The target is a DUF721 domain-containing protein from Xanthomonadales.

Target sequence: MARYPALGETLQDMPSLAALVAEARRIGDLDQRLRAVLPPRLAAQCRLANCRDGQLVFLARTPEWASKLRLSSRQLLDEAKLALAVEDLRLTVKVARPDANSPFA

Starting minibinder sequence: MSEKEFKEALKKLNKKIEDKLKDGFSTESIYKAADAAEEMLKEVLKKTKGDSKEEKEYKKYFKEILKMLKELKKEFGEVAKAAEEASQ

All structures and binding outcomes described here are computed predictions, with no measured affinities behind them.

Design 1 introduces Ile17Arg and Lys22Phe into binder helix 1, and predicted affinity is about the same as for the starting design, which remains the incumbent. Ile17 rests against target Ser16, Leu17 and Leu20, whereas arginine meets target Ala19 and forms a salt bridge with Glu23, close to the like-charged Arg26. Phe22 makes only a glancing contact. The pose shifts, and binder Leu13 and Asn14 leave target Met14, so gains and losses may cancel.

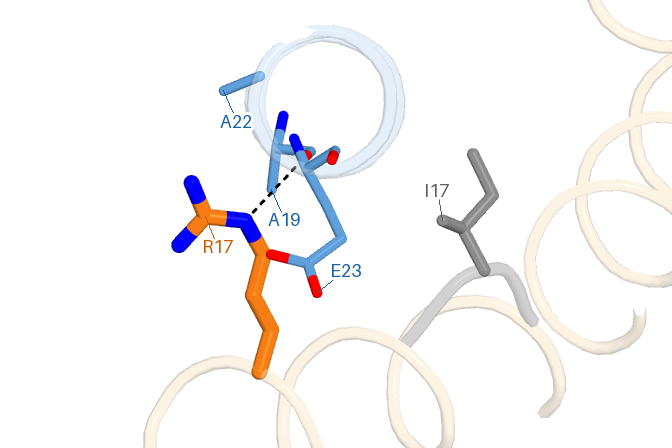
Ile17Arg near target Ala19, Ala22 and Glu23, with the old binder laid onto the new pose, the old side chain gray, the new one orange and target residues blue. These views use one predicted model apiece and draw its polar contacts as dashes; the discussion ignores those that don't recur across predictions.

Design 2 carries Ala83Glu in binder helix 3 and leaves predicted affinity essentially unchanged. Alanine only grazes target strand residues Ala49, Leu59 and Lys94. Glutamate lies against Ala49 and hydrogen-bonds to Asn50, a gain possibly offset by the cost of partly burying a charge. The mutation is not kept.

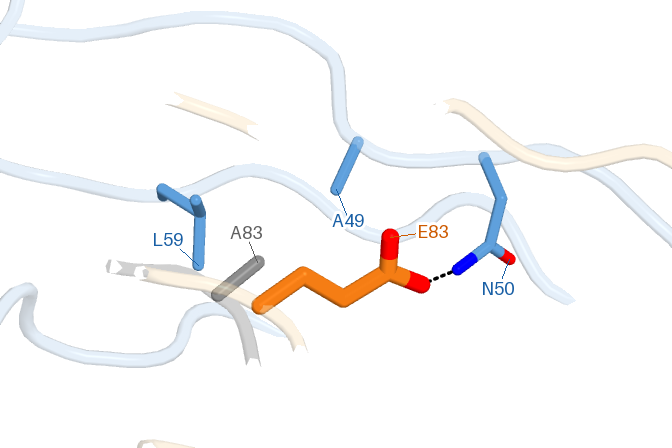
Ala83Glu beside target Ala49, Asn50 and Leu59.

With Leu72Gln in binder helix 3, design 3 is inferior to the incumbent by the score. Leucine contacts target Tyr4 and Leu20, while glutamine only brushes Ala24. Binder Ala33 also loses target Leu20, and binder Met68 loses target Leu17. A polar amide probably suits this hydrophobic cluster poorly, and Leu72 stays.

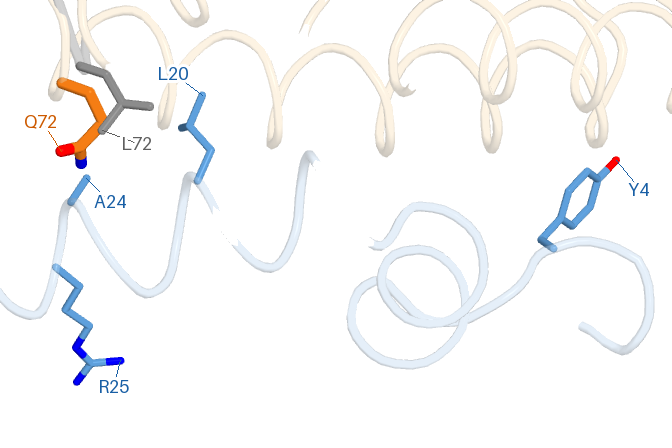
Leu72Gln with target Tyr4, Leu20, Ala24 and Arg25.

Design 4 places Glu18Leu in binder helix 1, with no appreciable change in predicted affinity. Leucine sits more closely against target Ser16 than glutamate does, and binder Asn14 gains a hydrogen bond to that serine. A small polar partner presumably offers leucine little hydrophobic surface to bury. The incumbent stands.

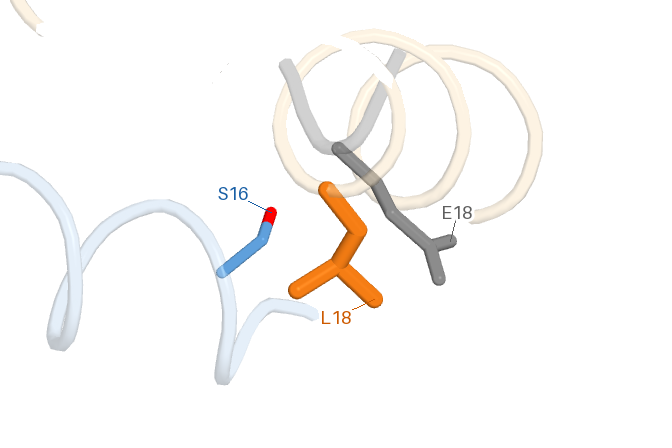
Glu18Leu next to target Ser16.

In design 5, Val79Phe in binder helix 3 lowers predicted affinity. Valine fits against target Arg47 and Pro103, and phenylalanine keeps both while reaching strand residues Leu48 and Ala49. The wider contact does not account for the decline, although the ring may fit awkwardly against the strand. Valine is retained.

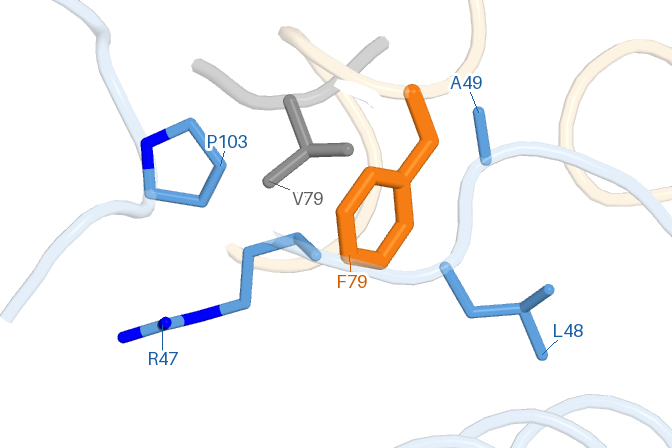
Val79Phe among target Arg47, Leu48, Ala49 and Pro103.

Design 6 introduces Glu85Arg near the end of binder helix 3, and predicted affinity rises. Glutamate is only loosely associated with Arg97 and Ala100 in the target's C-terminal loop, whereas arginine lies against Arg97. Elsewhere, binder Ala83 settles onto target Leu59, and the backbone of binder Asn14 hydrogen-bonds to target Ser16. Since the new partner is also positive, the benefit may come from the long side chain's reach and packing. This design becomes the incumbent.

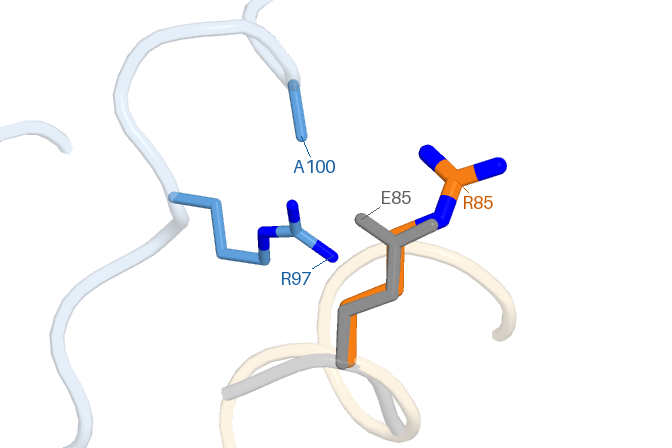
Glu85Arg with target Arg97 and Ala100.

Design 7 makes the mutation Val79Leu, and the modelled interface deteriorates sharply. Leucine touches the same target residues as valine, Arg47 and Pro103, so local contacts do not explain the drop. Binder helix 1 changes, with Leu10 leaving target Met14 and Leu21 leaving target Ala19. Both larger replacements fare worse, suggesting a preference for valine's compact shape, though the penalty does not simply track size. The mutation is discarded.

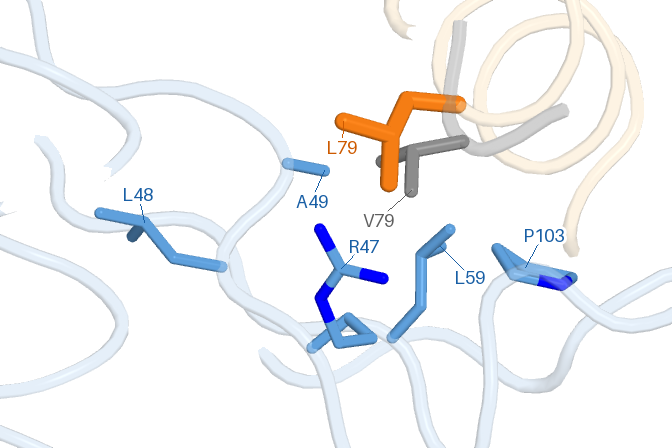
Val79Leu among target Arg47, Leu48, Ala49, Leu59 and Pro103.

Design 8 combines Ser26Gly, in the loop after binder helix 1, with Ala83Glu, and predicted affinity is lower. Glu83 keeps target Leu59 and adds contact with Ala49, a hydrogen bond to Asn50 and a salt bridge with Lys94. However, Gly26 lacks the serine's hydrogen bond to target Arg52, and binder Phe25 loses its backbone pairing with target Cys51. Because Ala83Glu is neutral in the starting design, a loosened loop is a plausible cause, but glycine is not tested alone. Neither mutation is kept.

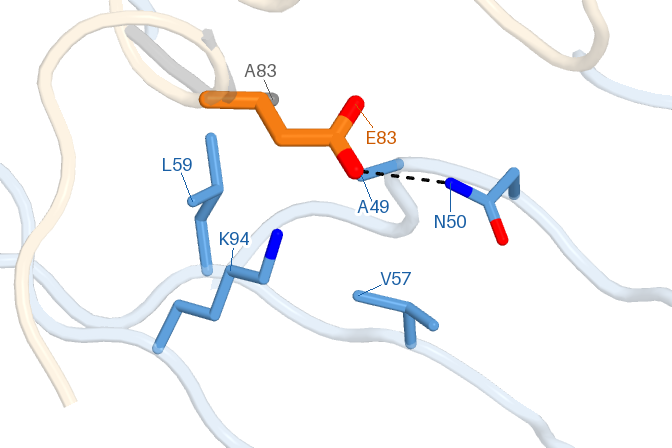
Ala83Glu with target Ala49, Asn50, Val57, Leu59 and Lys94.

Glu57Asp and Phe76His, both in binder helix 3, make up design 9, for which predicted affinity falls. Asp57 reaches target Tyr4, where glutamate has no stable partner. Phe76 covers target Ala24 and Ile27, while histidine stays on Ala24, hydrogen-bonds to its backbone and gives up Ile27. Binder Ala83 also leaves target Leu59. Reduced hydrophobic cover could be responsible, although the two mutations cannot be separated. The incumbent is unchanged.

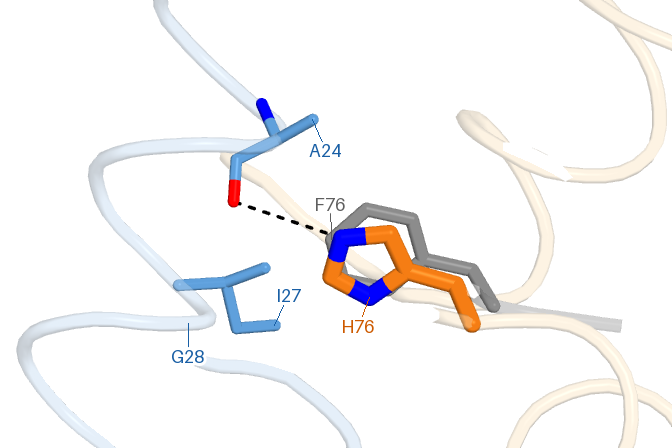
Phe76His beside target Ala24, Ile27 and Gly28.

Design 10 pairs Asn14Asp in binder helix 1 with Glu78Pro in helix 3 and is superior by the score. Asparagine contacts target Met14, Pro15 and Ser16, hydrogen-bonding to the serine's backbone. Aspartate gives up Pro15 but hydrogen-bonds to the backbones of both Ser16 and Leu17 and to the Ser16 side chain. A carboxylate is well suited to the exposed amide groups at the start of a helix such as this one.

Pro78 keeps the glutamate's contact with target Pro103 and adds Asn101. Elsewhere, binder Tyr61 gains a hydrogen bond to target Thr10, and binder Lys67 approaches the like-charged target Arg3. Either mutation or both may supply the gain, and both pass into the new incumbent alongside Arg85.

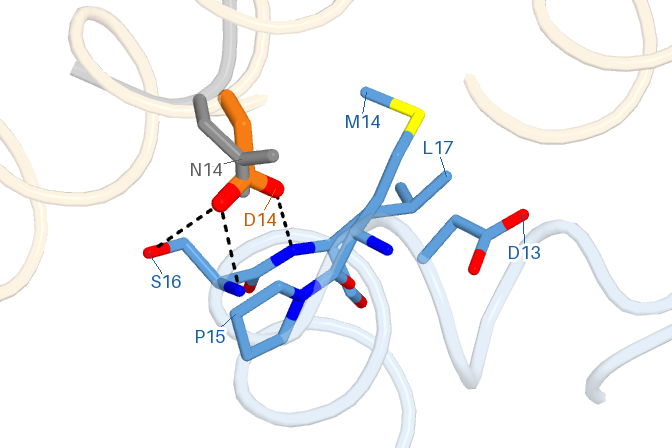
Asn14Asp with target Asp13, Met14, Pro15, Ser16 and Leu17.

Design 11 carries Glu64Thr in binder helix 3, and predicted affinity holds steady. Glutamate skims target Ala6 and Leu7, and threonine similarly skims Pro5. Small gains and losses occur elsewhere, but neither side chain appears to engage the target's N-terminal segment enough to matter. Glu64 stays.

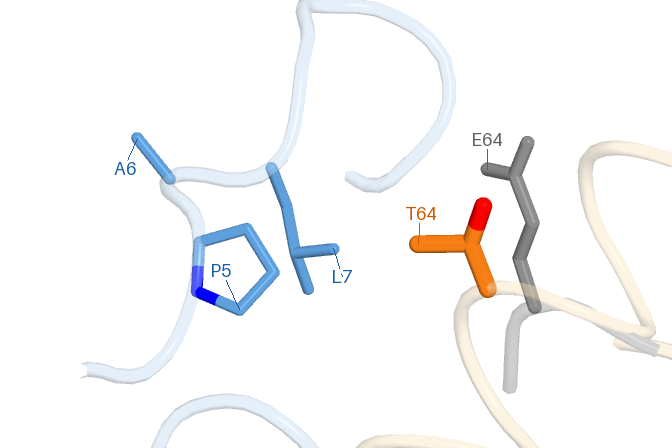
Glu64Thr near target Pro5, Ala6 and Leu7.

For design 12, with Leu21Tyr in binder helix 1 and Ala82Met in helix 3, the modelled interface deteriorates. Position 21 exchanges target Leu20 for Ser16, and position 82 exchanges target Pro103 for Ala96. Binder Phe25 moves from target Arg26, Ile27 and Cys51 toward Ala19 and Leu20. Either larger side chain might disturb the fit, and both are dropped.

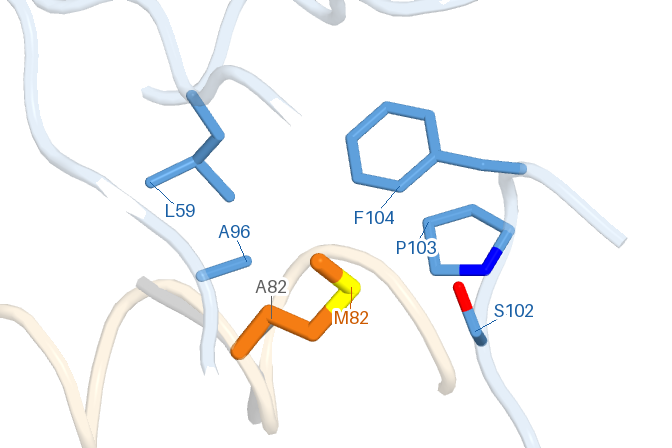
Ala82Met with target Leu59, Ala96, Ser102, Pro103 and Phe104.

Design 13 introduces Ala83Val alone, and predicted affinity falls. Valine contacts target Leu59 just as alanine does, while binder Phe25 again leaves target Arg26, Ile27 and Cys51. The local contacts offer no clear explanation. Since the longer glutamate is tolerated in design 2, the difficulty may be branching close to the helix backbone rather than size. Alanine is retained.

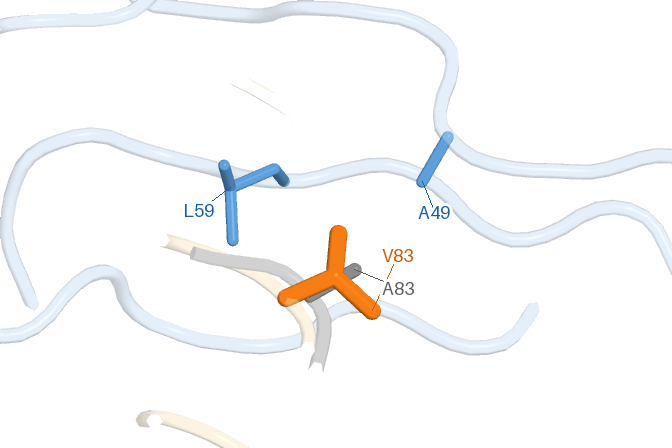
Ala83Val beside target Ala49 and Leu59.

With Tyr61Gln and Pro78Ile in binder helix 3, design 14 is far inferior by the score. Glutamine preserves the hydrogen bond to target Thr10 but loses the ring's packing against it. Isoleucine keeps target Pro103 and trades Asn101 for Ser102, and binder Phe25 shifts as before. Loss of the aromatic ring, the proline or both could underlie the decline. The incumbent stands.

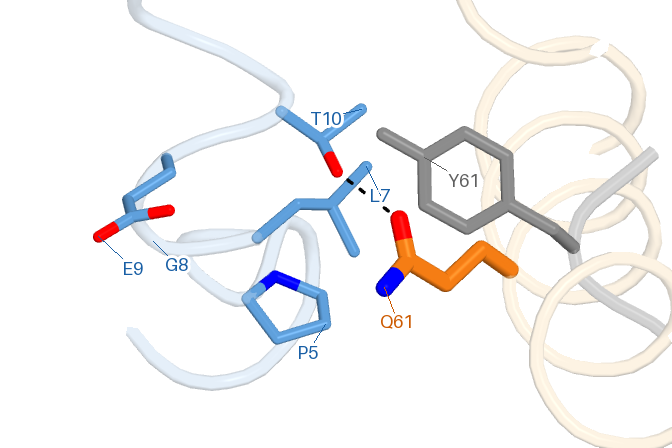
Tyr61Gln near target Pro5, Leu7, Gly8, Glu9 and Thr10.

Design 15 combines Glu18Asp with Tyr61Phe, and predicted affinity is comparable to the incumbent's. Asp18 turns a marginal contact with target Ser16 into a hydrogen bond. Phe61 still rests on target Thr10 but lacks the hydroxyl needed to hydrogen-bond to it, and binder Ile65 loses that threonine. The changes may offset each other or may each be minor, and neither is adopted.

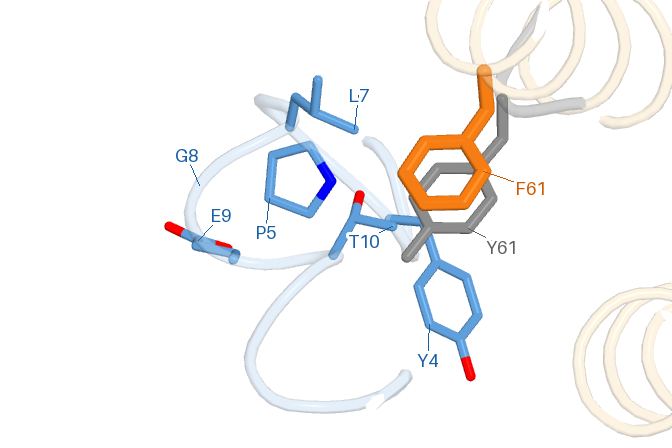
Tyr61Phe with target Tyr4, Pro5, Leu7 and Thr10.

Leu13Val, in binder helix 1, leaves predicted affinity level in design 16. The shorter side chain still reaches target Met14, which suggests that either aliphatic residue suffices. Binder Lys67 separates from target Arg3 without evident consequence. Leu13 stays.

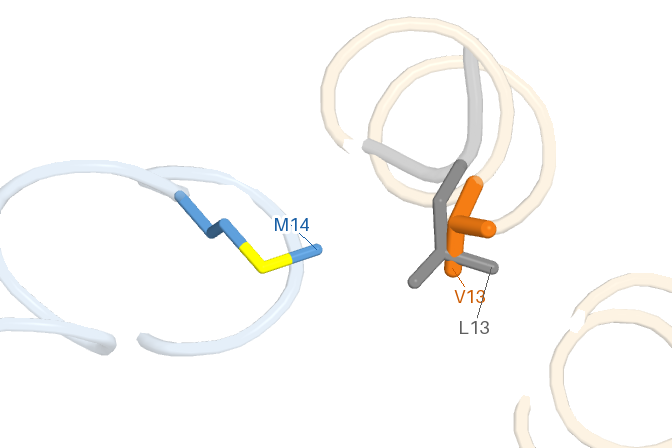
Leu13Val against target Met14.

Design 17 introduces Lys60Ala in binder helix 3 and is equivalent to the incumbent by the score. Neither residue has a persistent target contact, consistent with a position outside the interface. Binder Leu72 and Glu75 regain target Tyr4 and binder Lys67 loses target Arg3, with no net effect. The mutation is not carried forward.

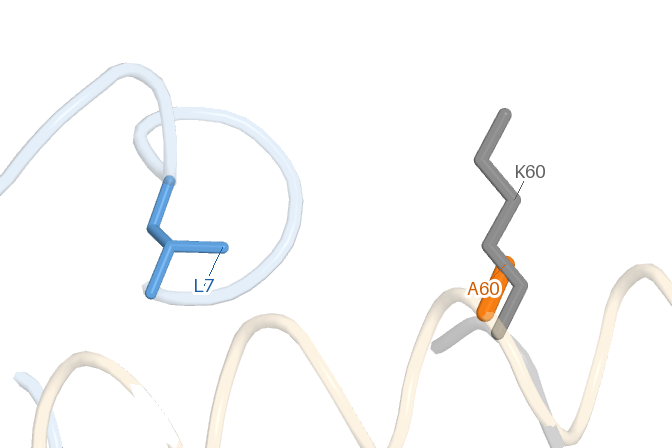
Lys60Ala with target Leu7.

In design 18, Tyr61Phe appears alone, and predicted affinity is again about unchanged. The ring stays on target Thr10, while the hydroxyl's hydrogen bond and the contact from binder Ile65 disappear. That hydrogen bond therefore seems dispensable, which points to lost ring packing or Pro78Ile as the likelier problem in design 14. The incumbent keeps Tyr61.

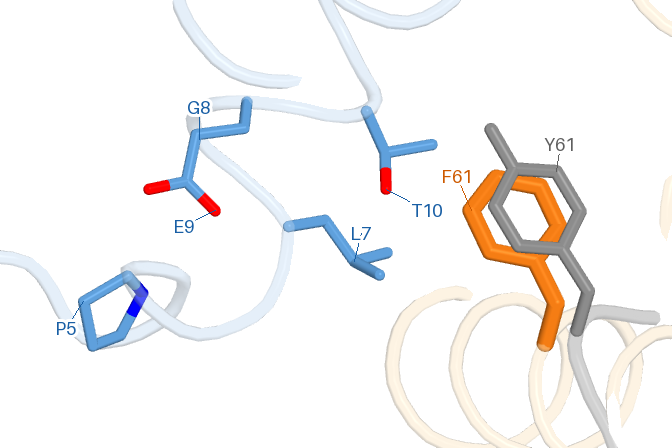
Tyr61Phe near target Pro5, Leu7, Gly8, Glu9 and Thr10.

Design 19 carries Phe25Ser in the binder loop, and the modelled interface neither improves nor deteriorates appreciably. Phenylalanine contacts target Glu23, Arg26, Ile27, Leu30 and Cys51 and pairs with the Cys51 backbone. Serine replaces all of this with hydrogen bonds to Glu23 and Arg26, which may compensate. The displacement of Phe25 in designs 12 to 14 is thus not a sufficient explanation for their declines. Serine is not adopted.

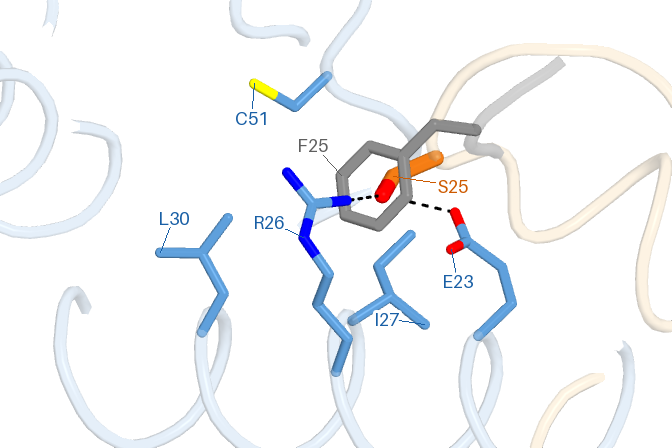
Phe25Ser with target Glu23, Arg26, Ile27, Leu30 and Cys51.

The best overall is design 10, which carries Asn14Asp, Glu78Pro and Glu85Arg. Its predicted affinity is far higher than the starting design's, and its interface is modelled with confidence. In this complex, binder Arg85 forms a salt bridge with target Asp99.

Final sequence: MSEKEFKEALKKLDKKIEDKLKDGFSTESIYKAADAAEEMLKEVLKKTKGDSKEEKEYKKYFKEILKMLKELKKEFGPVAKAAERASQ

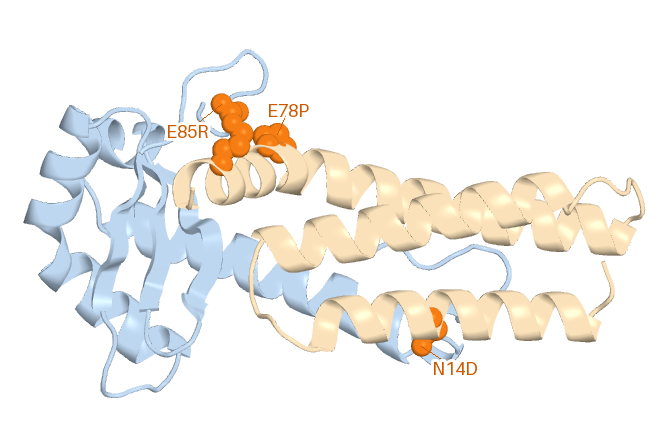
The whole final complex, with the target pale blue, the binder pale orange and the side chains that differ from the start as orange spheres.

The predictions favor a binder that covers the target's helical face at Leu17, Leu20, Val21, Ala24 and Ile27 with hydrophobic side chains. Binder Ile17, Leu21, Ile30, Ala33, Ile65, Met68, Leu72 and Phe76 provide this cover, with the most direct evidence for Leu72. Binder Thr27, which is never varied, pairs with the backbone of target Ala49, and the neighboring position 26 is better left as serine than glycine, on evidence from a double mutation.

At the edges, the predictions favor a long, positive side chain at binder position 85, facing target Arg97 and Asp99. They also favor, as a pair, aspartate at 14 to cap the target helix at Ser16 and Leu17 and proline at 78 against target Asn101 and Pro103. Either tyrosine or phenylalanine serves at binder position 61 against target Thr10, and the substitutions tried at 13, 18, 25, 60 and 64 make little difference.

The predictions disfavor glutamine at binder position 72, leucine or phenylalanine in place of Val79, and valine in place of Ala83. Histidine at 76 and larger residues at 21 and 82 are also suspect, though each is tested only in combination. Along the target's strands and Pro103, compact side chains are the safer choice, and added contacts do not reliably raise predicted affinity.